Q: The target is a DUF4367 domain-containing protein from a Peptococcaceae bacterium.

Target sequence: MAGRVCQTAFFVVVALIIQYYYLQGSVKAMAGLFKPYQYNCGAYEISTEFPSSADLHLTPDIGENMLLNIYFTDNKLKYRGYIQLWLLDDVERFLKDSKAKSTYDFISFSRMKVELHNYTGYQEEWTADFGGTFISAKEYWLEIKKSGEAVRISFFSDTAEFSEQQNKIMNHVINSLHLTTNE

Starting binder: DDDDELDKEISKFIKKMFKELFKEFKDSSFYDDYPEAYKKLKKKLEKNPEYKKLKKKVKDSGYKDYQYFTEDINDLLFFLFIILEKDKKKKK

Modelled complex:
């Protein structure tokens, strides 16, 4: 009894130690990858964190309904998308109407209400077929309740799914998002 | 019914424009990143007489319809860039 119990306990302890060091390494890698980005847009400052391999660019031809359009890409970690600030006072209605009018050949689509720290809004997740090419998206539309504006953060890929690493990056970008009102 | 007809007209235009822009730019070497590609693609789109006419019709239909149209156009150009970039990588 003592010999078998001791051997089993030893393997369990060794497994927990290995798992602990693996998690430690993974956490340090993630923490070392991210750096802050900050953008001023009129009455707002938008800040978030992206992996250091990311390239973020302001798009020069902002549409009439947008106050900010930032394109991001990461050739090393293989994600891309944009951050946008929209003049919108009813995000739910806009998203429902946009979906109803959409011409995309959706393979899958979901929308769920989300609360992210100090923001409420919606997460949409979809895959669509664009003439034999799949585009997958995970999008966040976050209401700025007092201003009639919304922040859109959208991640896209040319594959049917996002990898677990891509999902972790997207979660970090979203969880580090801060909007600060300039008075 | 008039809203349905406008939605169908927009849908047909989006699909047509996607195919035309893809065909025109699939062998182009002019785009290297999205901000530059976006500027060129949008400039080409804005010179299109059918686009100008449709944009005005949507604007006259109301601000809400114009917001949806703006989203569709912005996303069209971005998805077109993604697909063009993927197509270019296959040829290399």
């Amino acid at each position: 009894m003592a010999g078998r119990v001791c051997q089993t306990a030893f393997f369990v302890v060794v497994a927990l130690i290995i798992q602990y060091y693996y998690l430690q390494g993974s956490v340090k890698a993630m923490a070392g990858l991210f750096k802050p980005y900050q953008y001023n847009c009129g009455a707002y400052e938008i800040s978030t964190e992206f992996p250091s391999s990311a390239d973020l660019h302001l798009t020069p031809d902002i549409g009439e309904n947008m106050l900010l359009n930032i394109y991001f890409t990461d050739n090393k970690l293989k994600y891309r998308g944009y951050i946008q600030l929209w003049l919108l006072d009813d995000v739910e209605r806009f998203l429902k109407d946009s979906k109803a009018k959409s011409t995309y050949d959706f393979i899958s689509f979901s929308r769920m209400k989300v609360e992210l720290h100090n923001y409420t809004g919606y997460q949409e997740e979809w895959t669509a077929d664009f003439g034999g090419t799949f585009i997958s998206a995970k999008e966040y539309w976050l209401e700025i309740k007092k201003s009639g504006e919304a922040v859109r953060i959208s991640f896209f890929s040319d594959t049917a799914e996002f990898s677990e690493q891509q999902n972790k990056i997207m979660n970090h970008v979203i969880n580090s998002l801060h909007l600060t009102t300039n008075e | 019914d008039d809203d349905d007809e406008l939605d169908k007209e927009i849908s047909k235009f989006i699909k047509k424009m996607f195919k035309e822009l893809f065909k025109e730019f699939k062998d182009s070497s002019f785009y290297d990143d999205y901000p530059e590609a976006y500027k060129k693609l949008k400039k080409k789109l804005e010179k299109n007489p059918e686009y100008k006419k449709l944009k005005k019709k949507v604007k006259d239909s109301g601000y809400k319809d114009y917001q949806y149209f703006t989203e569709d156009i912005n996303d069209l150009l971005f998805f077109l860039f993604i697909i063009l970039e993927k197509d270019k990588k296959k040829k290399k």

A: Every structure here is computed, and every effect comes from comparing predictions rather than measurements.

Q: Does Lys55→Ile + Phe78→Trp improve the fit with the target?

A: No, predicted binding is far worse than for the starting design, our first reference. Lys55, in binder helix 3, has no lasting contact, while Phe78, in helix 4, lies against the target's Tyr71, Arg80, Gly81, Tyr82 and Phe156. The mutant has no reliable placement. Tryptophan may be too bulky, but the substitutions cannot be separated.

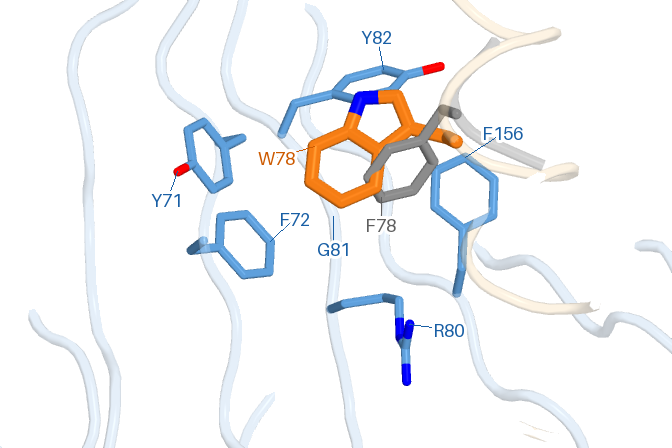
Phe78→Trp near target Tyr71, Arg80, Tyr82 and Phe156, with the old side chain gray, the new one orange and target residues blue. Here and below, any dashes link polar atoms that lie close in one sampled model; the discussion ignores those that don't recur across predictions.

Q: Can you tell me whether Asn74→Leu damages the interface?

A: Yes, predicted binding suffers greatly. Asn74, in helix 4, rests against the target's Met66, and with leucine no convincing complex forms. Since the two are similar in size, the site probably needs the polar amide.

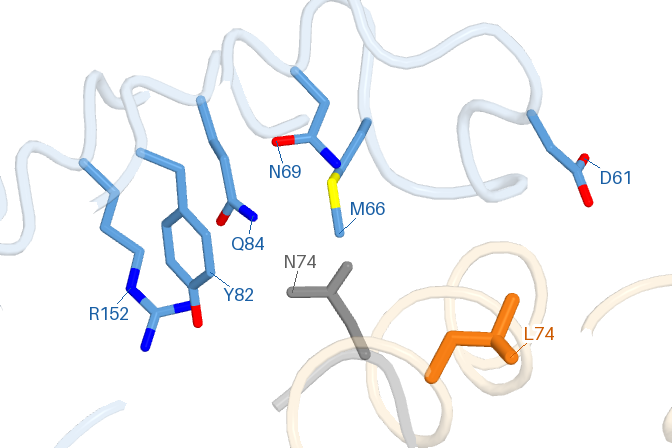
Asn74→Leu, overlaid on the reference pose, near target Met66, Asn69 and Tyr82.

Q: How does Tyr63→Phe + Ile82→Ser fare against the reference?

A: Far worse in the prediction. In helix 4, Tyr63 hydrogen-bonds to the target's Asn65, and Ile82 leans on the target's Arg80. The mutant's position is uncertain. Losing either the hydroxyl or the nonpolar bulk could be responsible.

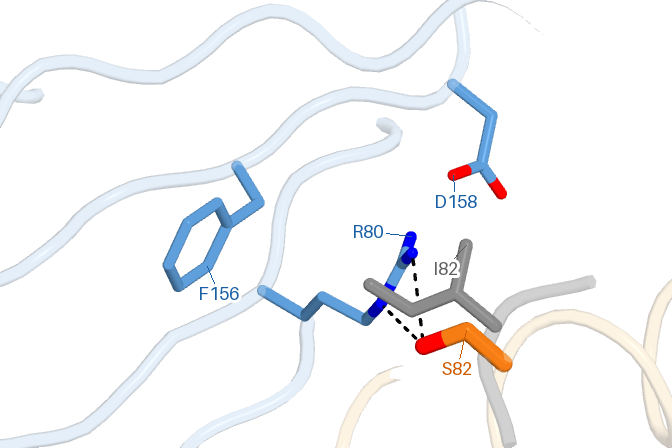
Ile82→Ser near target Arg80, Phe156 and Asp158.

Q: Does Pro35→Leu + Phe78→Leu make the surfaces more complementary?

A: No, modelled binding worsens sharply. Pro35, in helix 2, touches the target's His57, and Phe78 covers the patch around the target's Tyr82 and Phe156. The mutant cannot be placed with confidence, and the contacts do not reveal why.

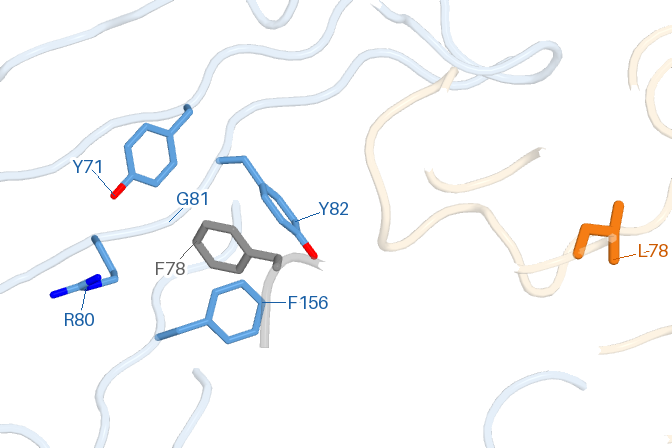
Phe78→Leu, overlaid on the reference pose, near target Tyr71, Tyr82 and Phe156.

Q: Does Glu71→Met harm the interface?

A: No, it likely benefits binding, and this mutant becomes the reference. The binder's Glu71, in helix 4, sits against the target's Trp86 and Phe94, with a hydrogen bond to Ser98 and a salt bridge to Arg152. Methionine gives up those polar bonds but packs against Trp86, Phe94, Arg152 and now Trp141. This aromatic pocket apparently prefers a flexible, nonpolar side chain to a charge.

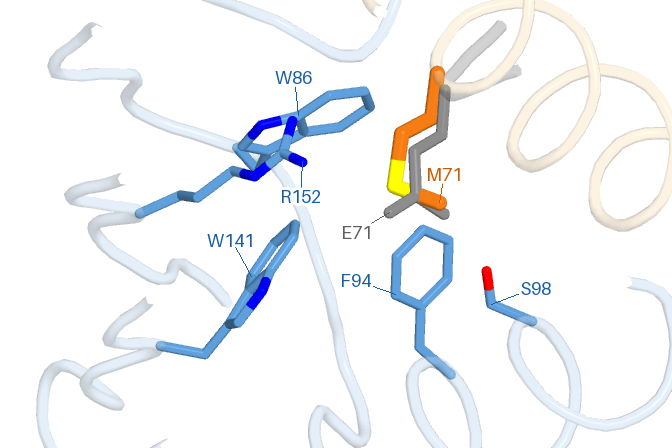
Glu71→Met among target Trp86, Phe94, Ser98, Trp141 and Arg152.

Q: How does Asp4→Lys + Thr70→Glu compare with the reference?

A: It is predicted to fare better, and both substitutions carry forward. Position 4, in helix 1, has no stable contact either way. Thr70, in helix 4, touches the target's Ile62. The longer glutamate reaches the target's Gly63, Glu64 and Trp86, hydrogen-bonding to the backbone of Glu64 and Asn65 and to the Asn65 side chain, although binder Tyr63 loses touch with Asn65. A carboxylate suits exposed loop amides, which plausibly helps, but neither substitution appears alone.

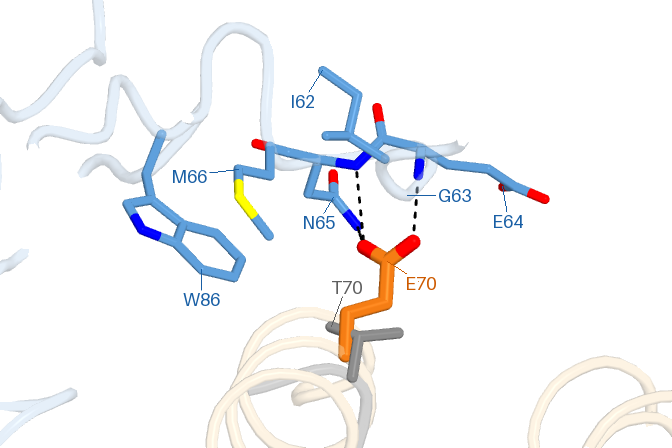
Thr70→Glu beside target Ile62, Gly63, Glu64, Asn65 and Trp86.

Q: Does Tyr68→Leu give a better fit?

A: No, predicted binding is essentially unchanged, so tyrosine stays. Tyr68, in helix 4, lies on the target's helical Ser98 and Lys101. Leucine keeps these and adds Phe94 and Asp97, suggesting that the ring is dispensable and that extra contacts need not bring a gain.

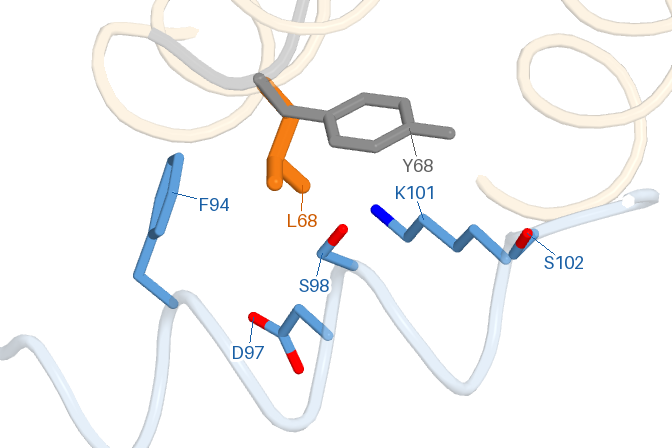
Tyr68→Leu near target Phe94, Asp97, Ser98 and Lys101.

Q: Would Asn74→Asp + Phe79→Leu damage the interface?

A: Yes, binding is expected to suffer severely. Asn74 meets the target's Met66, while Phe79, also in helix 4, nestles among the target's Tyr104, Trp126, Phe130, Ile135 and Phe156. No dependable complex emerges. Burying a charge or underfilling that hydrophobic pocket could each explain it.

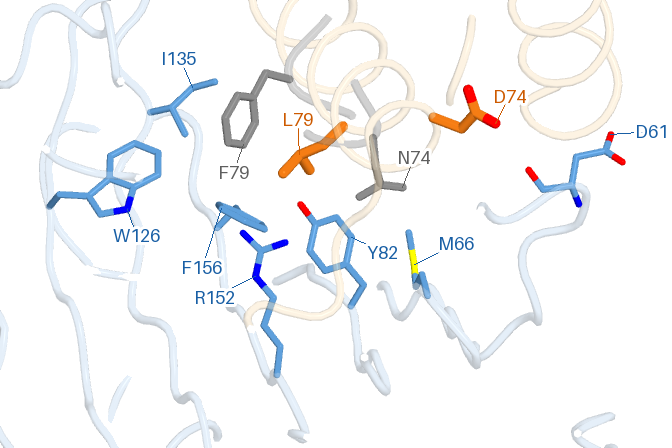
Asn74→Asp + Phe79→Leu, overlaid on the reference pose, near target Met66, Tyr82, Trp126, Ile135 and Phe156.

Q: Briefly, how does Tyr34→Pro + Gln67→Arg fare?

A: Worse, by prediction. In helix 2, Pro34 touches the target's Tyr71 as Tyr34 does, but neighboring Pro35 loses its contact with that ring. In helix 4, Arg67 keeps glutamine's contact with the target's Asn65 and its hydrogen bond to the Leu87 backbone, adding Leu88 and Phe94. Proline may distort helix 2, though this pair cannot establish that.

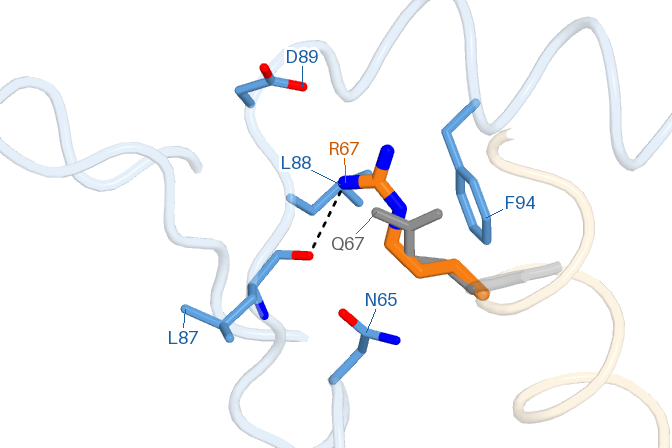
Gln67→Arg near target Asn65, Leu87, Leu88 and Phe94.

Q: Does Tyr34→Asp + Tyr68→Phe improve complementarity?

A: No, computed binding is much worse. In the reference, Tyr34 meets the target's Tyr71, and Tyr68 its Ser98 and Lys101; the mutant has no trustworthy placement. Aspartate seems a poor partner for an aromatic ring, but the missing hydroxyl at 68 may contribute.

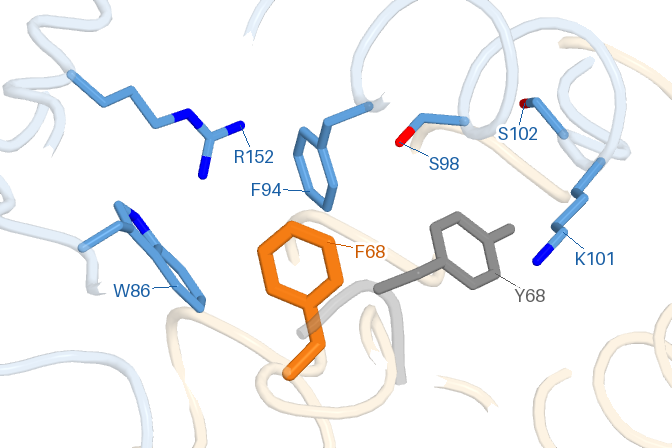
Tyr68→Phe, overlaid on the reference pose, near target Phe94, Ser98 and Lys101.

Q: Is Phe18→Asp harmful to the interface?

A: Yes, binding likely suffers. Phe18, in helix 1, only grazes the target's Phe130. Aspartate makes no lasting contact, and binder Lys15 leaves the target's Thr103. A charge may be unwelcome at this hydrophobic edge, or may unsettle the binder's own packing.

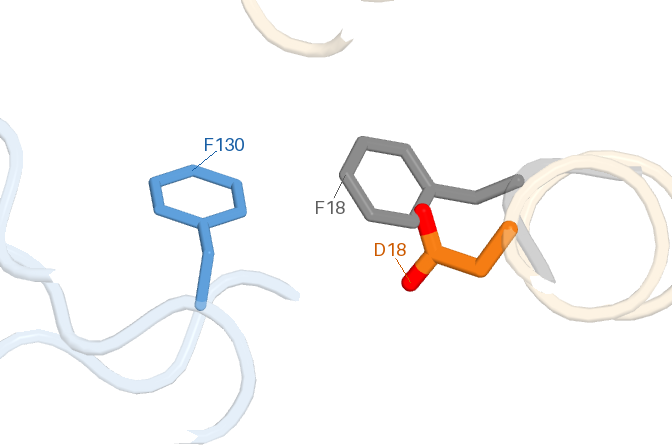
Phe18→Asp near target Phe130.

Q: How does Pro35→Leu + Asp72→Lys do against the reference?

A: Better in the prediction, making it the new reference. Pro35 touches the target's His57 and Tyr71, whereas leucine meets His57 and Thr59. Asp72, in helix 4, has no steady partner, but the longer lysine hydrogen-bonds to the target's Ser102 and Tyr104 and lies along the latter. Binder Tyr38 and Tyr66 gain hydrogen bonds to the target's Pro60 backbone and Glu64, respectively, and Ser11 replaces Lys15 against the target's Thr103. Either substitution could drive the gain.

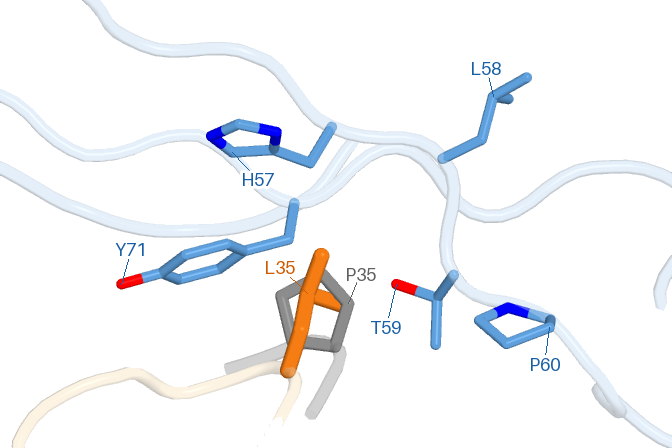
Pro35→Leu near target His57, Thr59 and Tyr71.

Q: Does Tyr68→Phe + Lys89→Glu improve the fit?

A: No, predicted binding worsens. Phe68 keeps the contacts with the target's Ser98 and Lys101. Glu89, late in helix 4, removes lysine's like charge near the target's Arg80 but finds no partner. Binder Tyr38 and Asn74 lose hydrogen bonds to the target's Pro60 and Tyr82, and Ile82 leaves the target's Ile135. These distant losses may matter, but their cause is unclear.

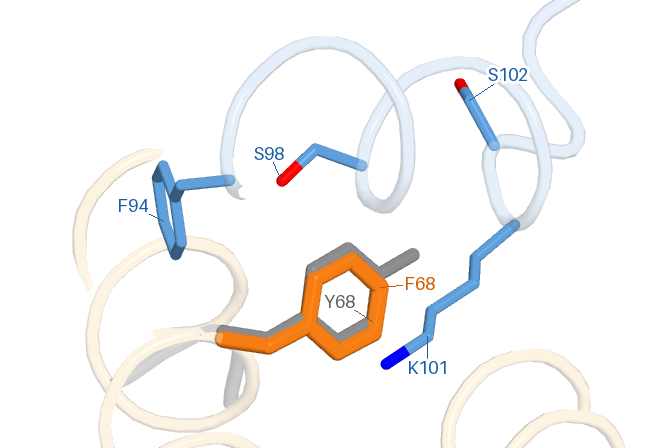
Tyr68→Phe beside target Ser98 and Lys101.

Q: Does Phe78→Leu on its own damage the interface?

A: No, binding likely holds, and the reference stays. Leucine loses the target's Arg80 and Gly81 but keeps Tyr71, Tyr82 and Phe156, so nonpolar contact with those rings seems sufficient. Both substitutions of the earlier Pro35→Leu + Phe78→Leu mutant are now present, which suggests that their effect depends on the rest of the binder.

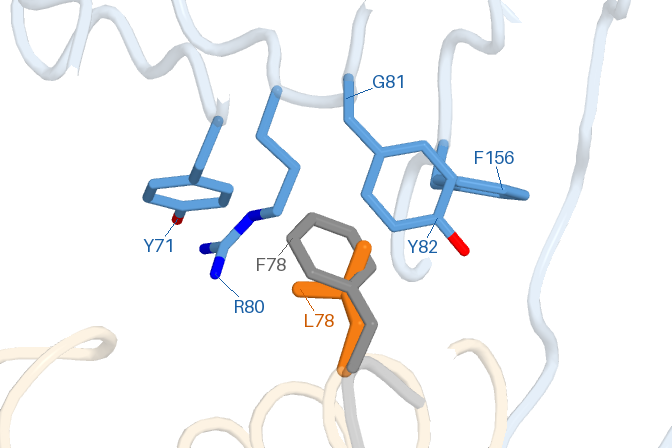
Phe78→Leu near target Tyr71, Arg80, Gly81, Tyr82 and Phe156.

Q: How does Gln67→Arg + Phe78→Leu fare?

A: About equally in the prediction, so neither is kept. Leu78 behaves as before. Arg67 retains the target's Asn65 and Leu87 contacts and adds Phe94. Binder Lys64 gains a salt bridge to the target's Asp97, while Tyr66 and Asn74 lose hydrogen bonds. Arginine seems tolerated, pointing toward proline as the trouble in Tyr34→Pro + Gln67→Arg.

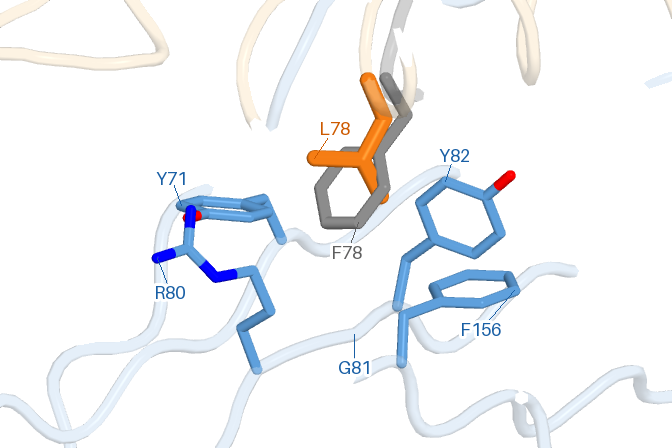
Phe78→Leu, from the mutant also carrying Gln67→Arg, near target Tyr71, Tyr82 and Phe156.

Q: Does Phe18→Tyr improve complementarity?

A: No, modelled binding is about the same, and phenylalanine stays. Both rings rest on the target's Phe130, although with tyrosine the binder's Ser11, Met71 and Ile83 lose contact with the target's Thr103, Arg152 and Ile135, respectively. Unlike aspartate, tyrosine preserves the aromatic bulk this position seems to favor.

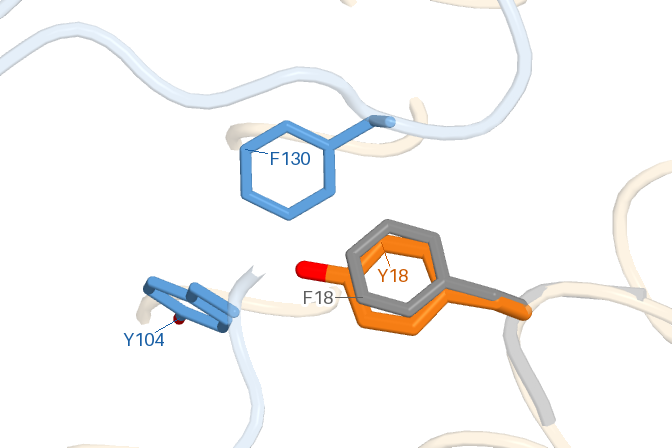
Phe18→Tyr near target Tyr104 and Phe130.

Q: Can you tell me whether Tyr34→Leu hurts the interface?

A: Yes, binding likely suffers, so tyrosine stays. Leucine still touches the target's Tyr71 and adds Thr73. Binder Tyr38 and Asn74 also gain contacts with Tyr71, and Gln67 with the target's Phe94. However, Tyr38 loses its hydrogen bonds to the target's Pro60 and Asp61 backbone, and Tyr66 its bond to Glu64. Tyr34 may hold helix 2 in position for that loop.

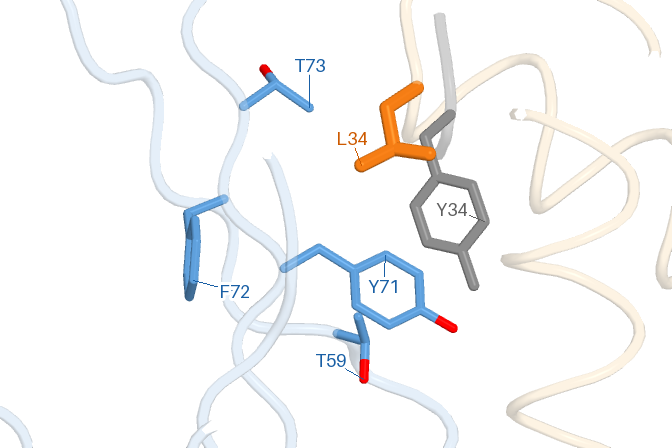
Tyr34→Leu near target Thr59, Tyr71 and Thr73.

Q: Which design is best overall?

A: The one combining Asp4→Lys + Pro35→Leu + Thr70→Glu + Glu71→Met + Asp72→Lys. It is predicted to bind far better than the start, with a confidently modelled interface.

Final binder: DDDKELDKEISKFIKKMFKELFKEFKDSSFYDDYLEAYKKLKKKLEKNPEYKKLKKKVKDSGYKDYQYFEMKINDLLFFLFIILEKDKKKKK

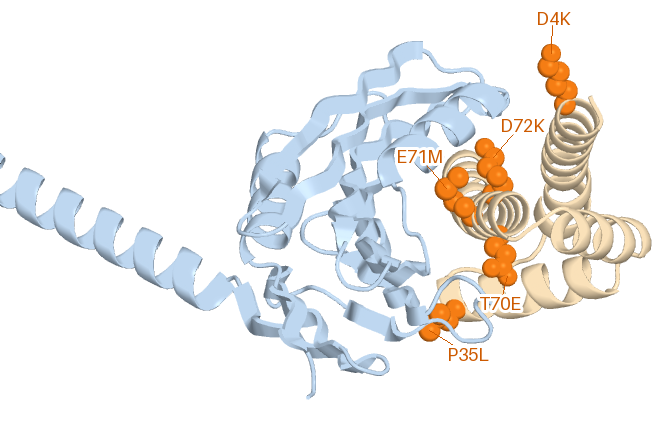
The final complex, with the target pale blue, the binder pale orange and side chains that differ from the start as orange spheres.

Q: What does this target want from a binder?

A: The predictions favor hydrophobic side chains along helix 4, facing the target's aromatic patches: methionine at 71 against Trp86, Phe94 and Trp141, phenylalanine or, in the improved binder, leucine at 78, and Phe79, Ile82 and Ile83 toward the surface around Ile135.

They favor polar partners alongside. Binder Glu70 bonds to the target's Glu64–Asn65 loop, Lys72 reaches its Ser102 and Tyr104, and Asn74 and Asp75 bond to its Tyr82, with Asp75 also pairing with Arg152. Glu70 and Lys72 each arrive with another substitution, so their individual worth is uncertain. Outside helix 4, tyrosine at 34, an aromatic ring at 18 and Tyr38's bonds to the target backbone look worth keeping.

The predictions argue against leucine at 74 or 34, aspartate at 18 and glutamate at 71. Trp78, Leu79, Asp74, Ser82, Phe68, and proline or aspartate at 34 also call for caution, although they appear only in paired substitutions.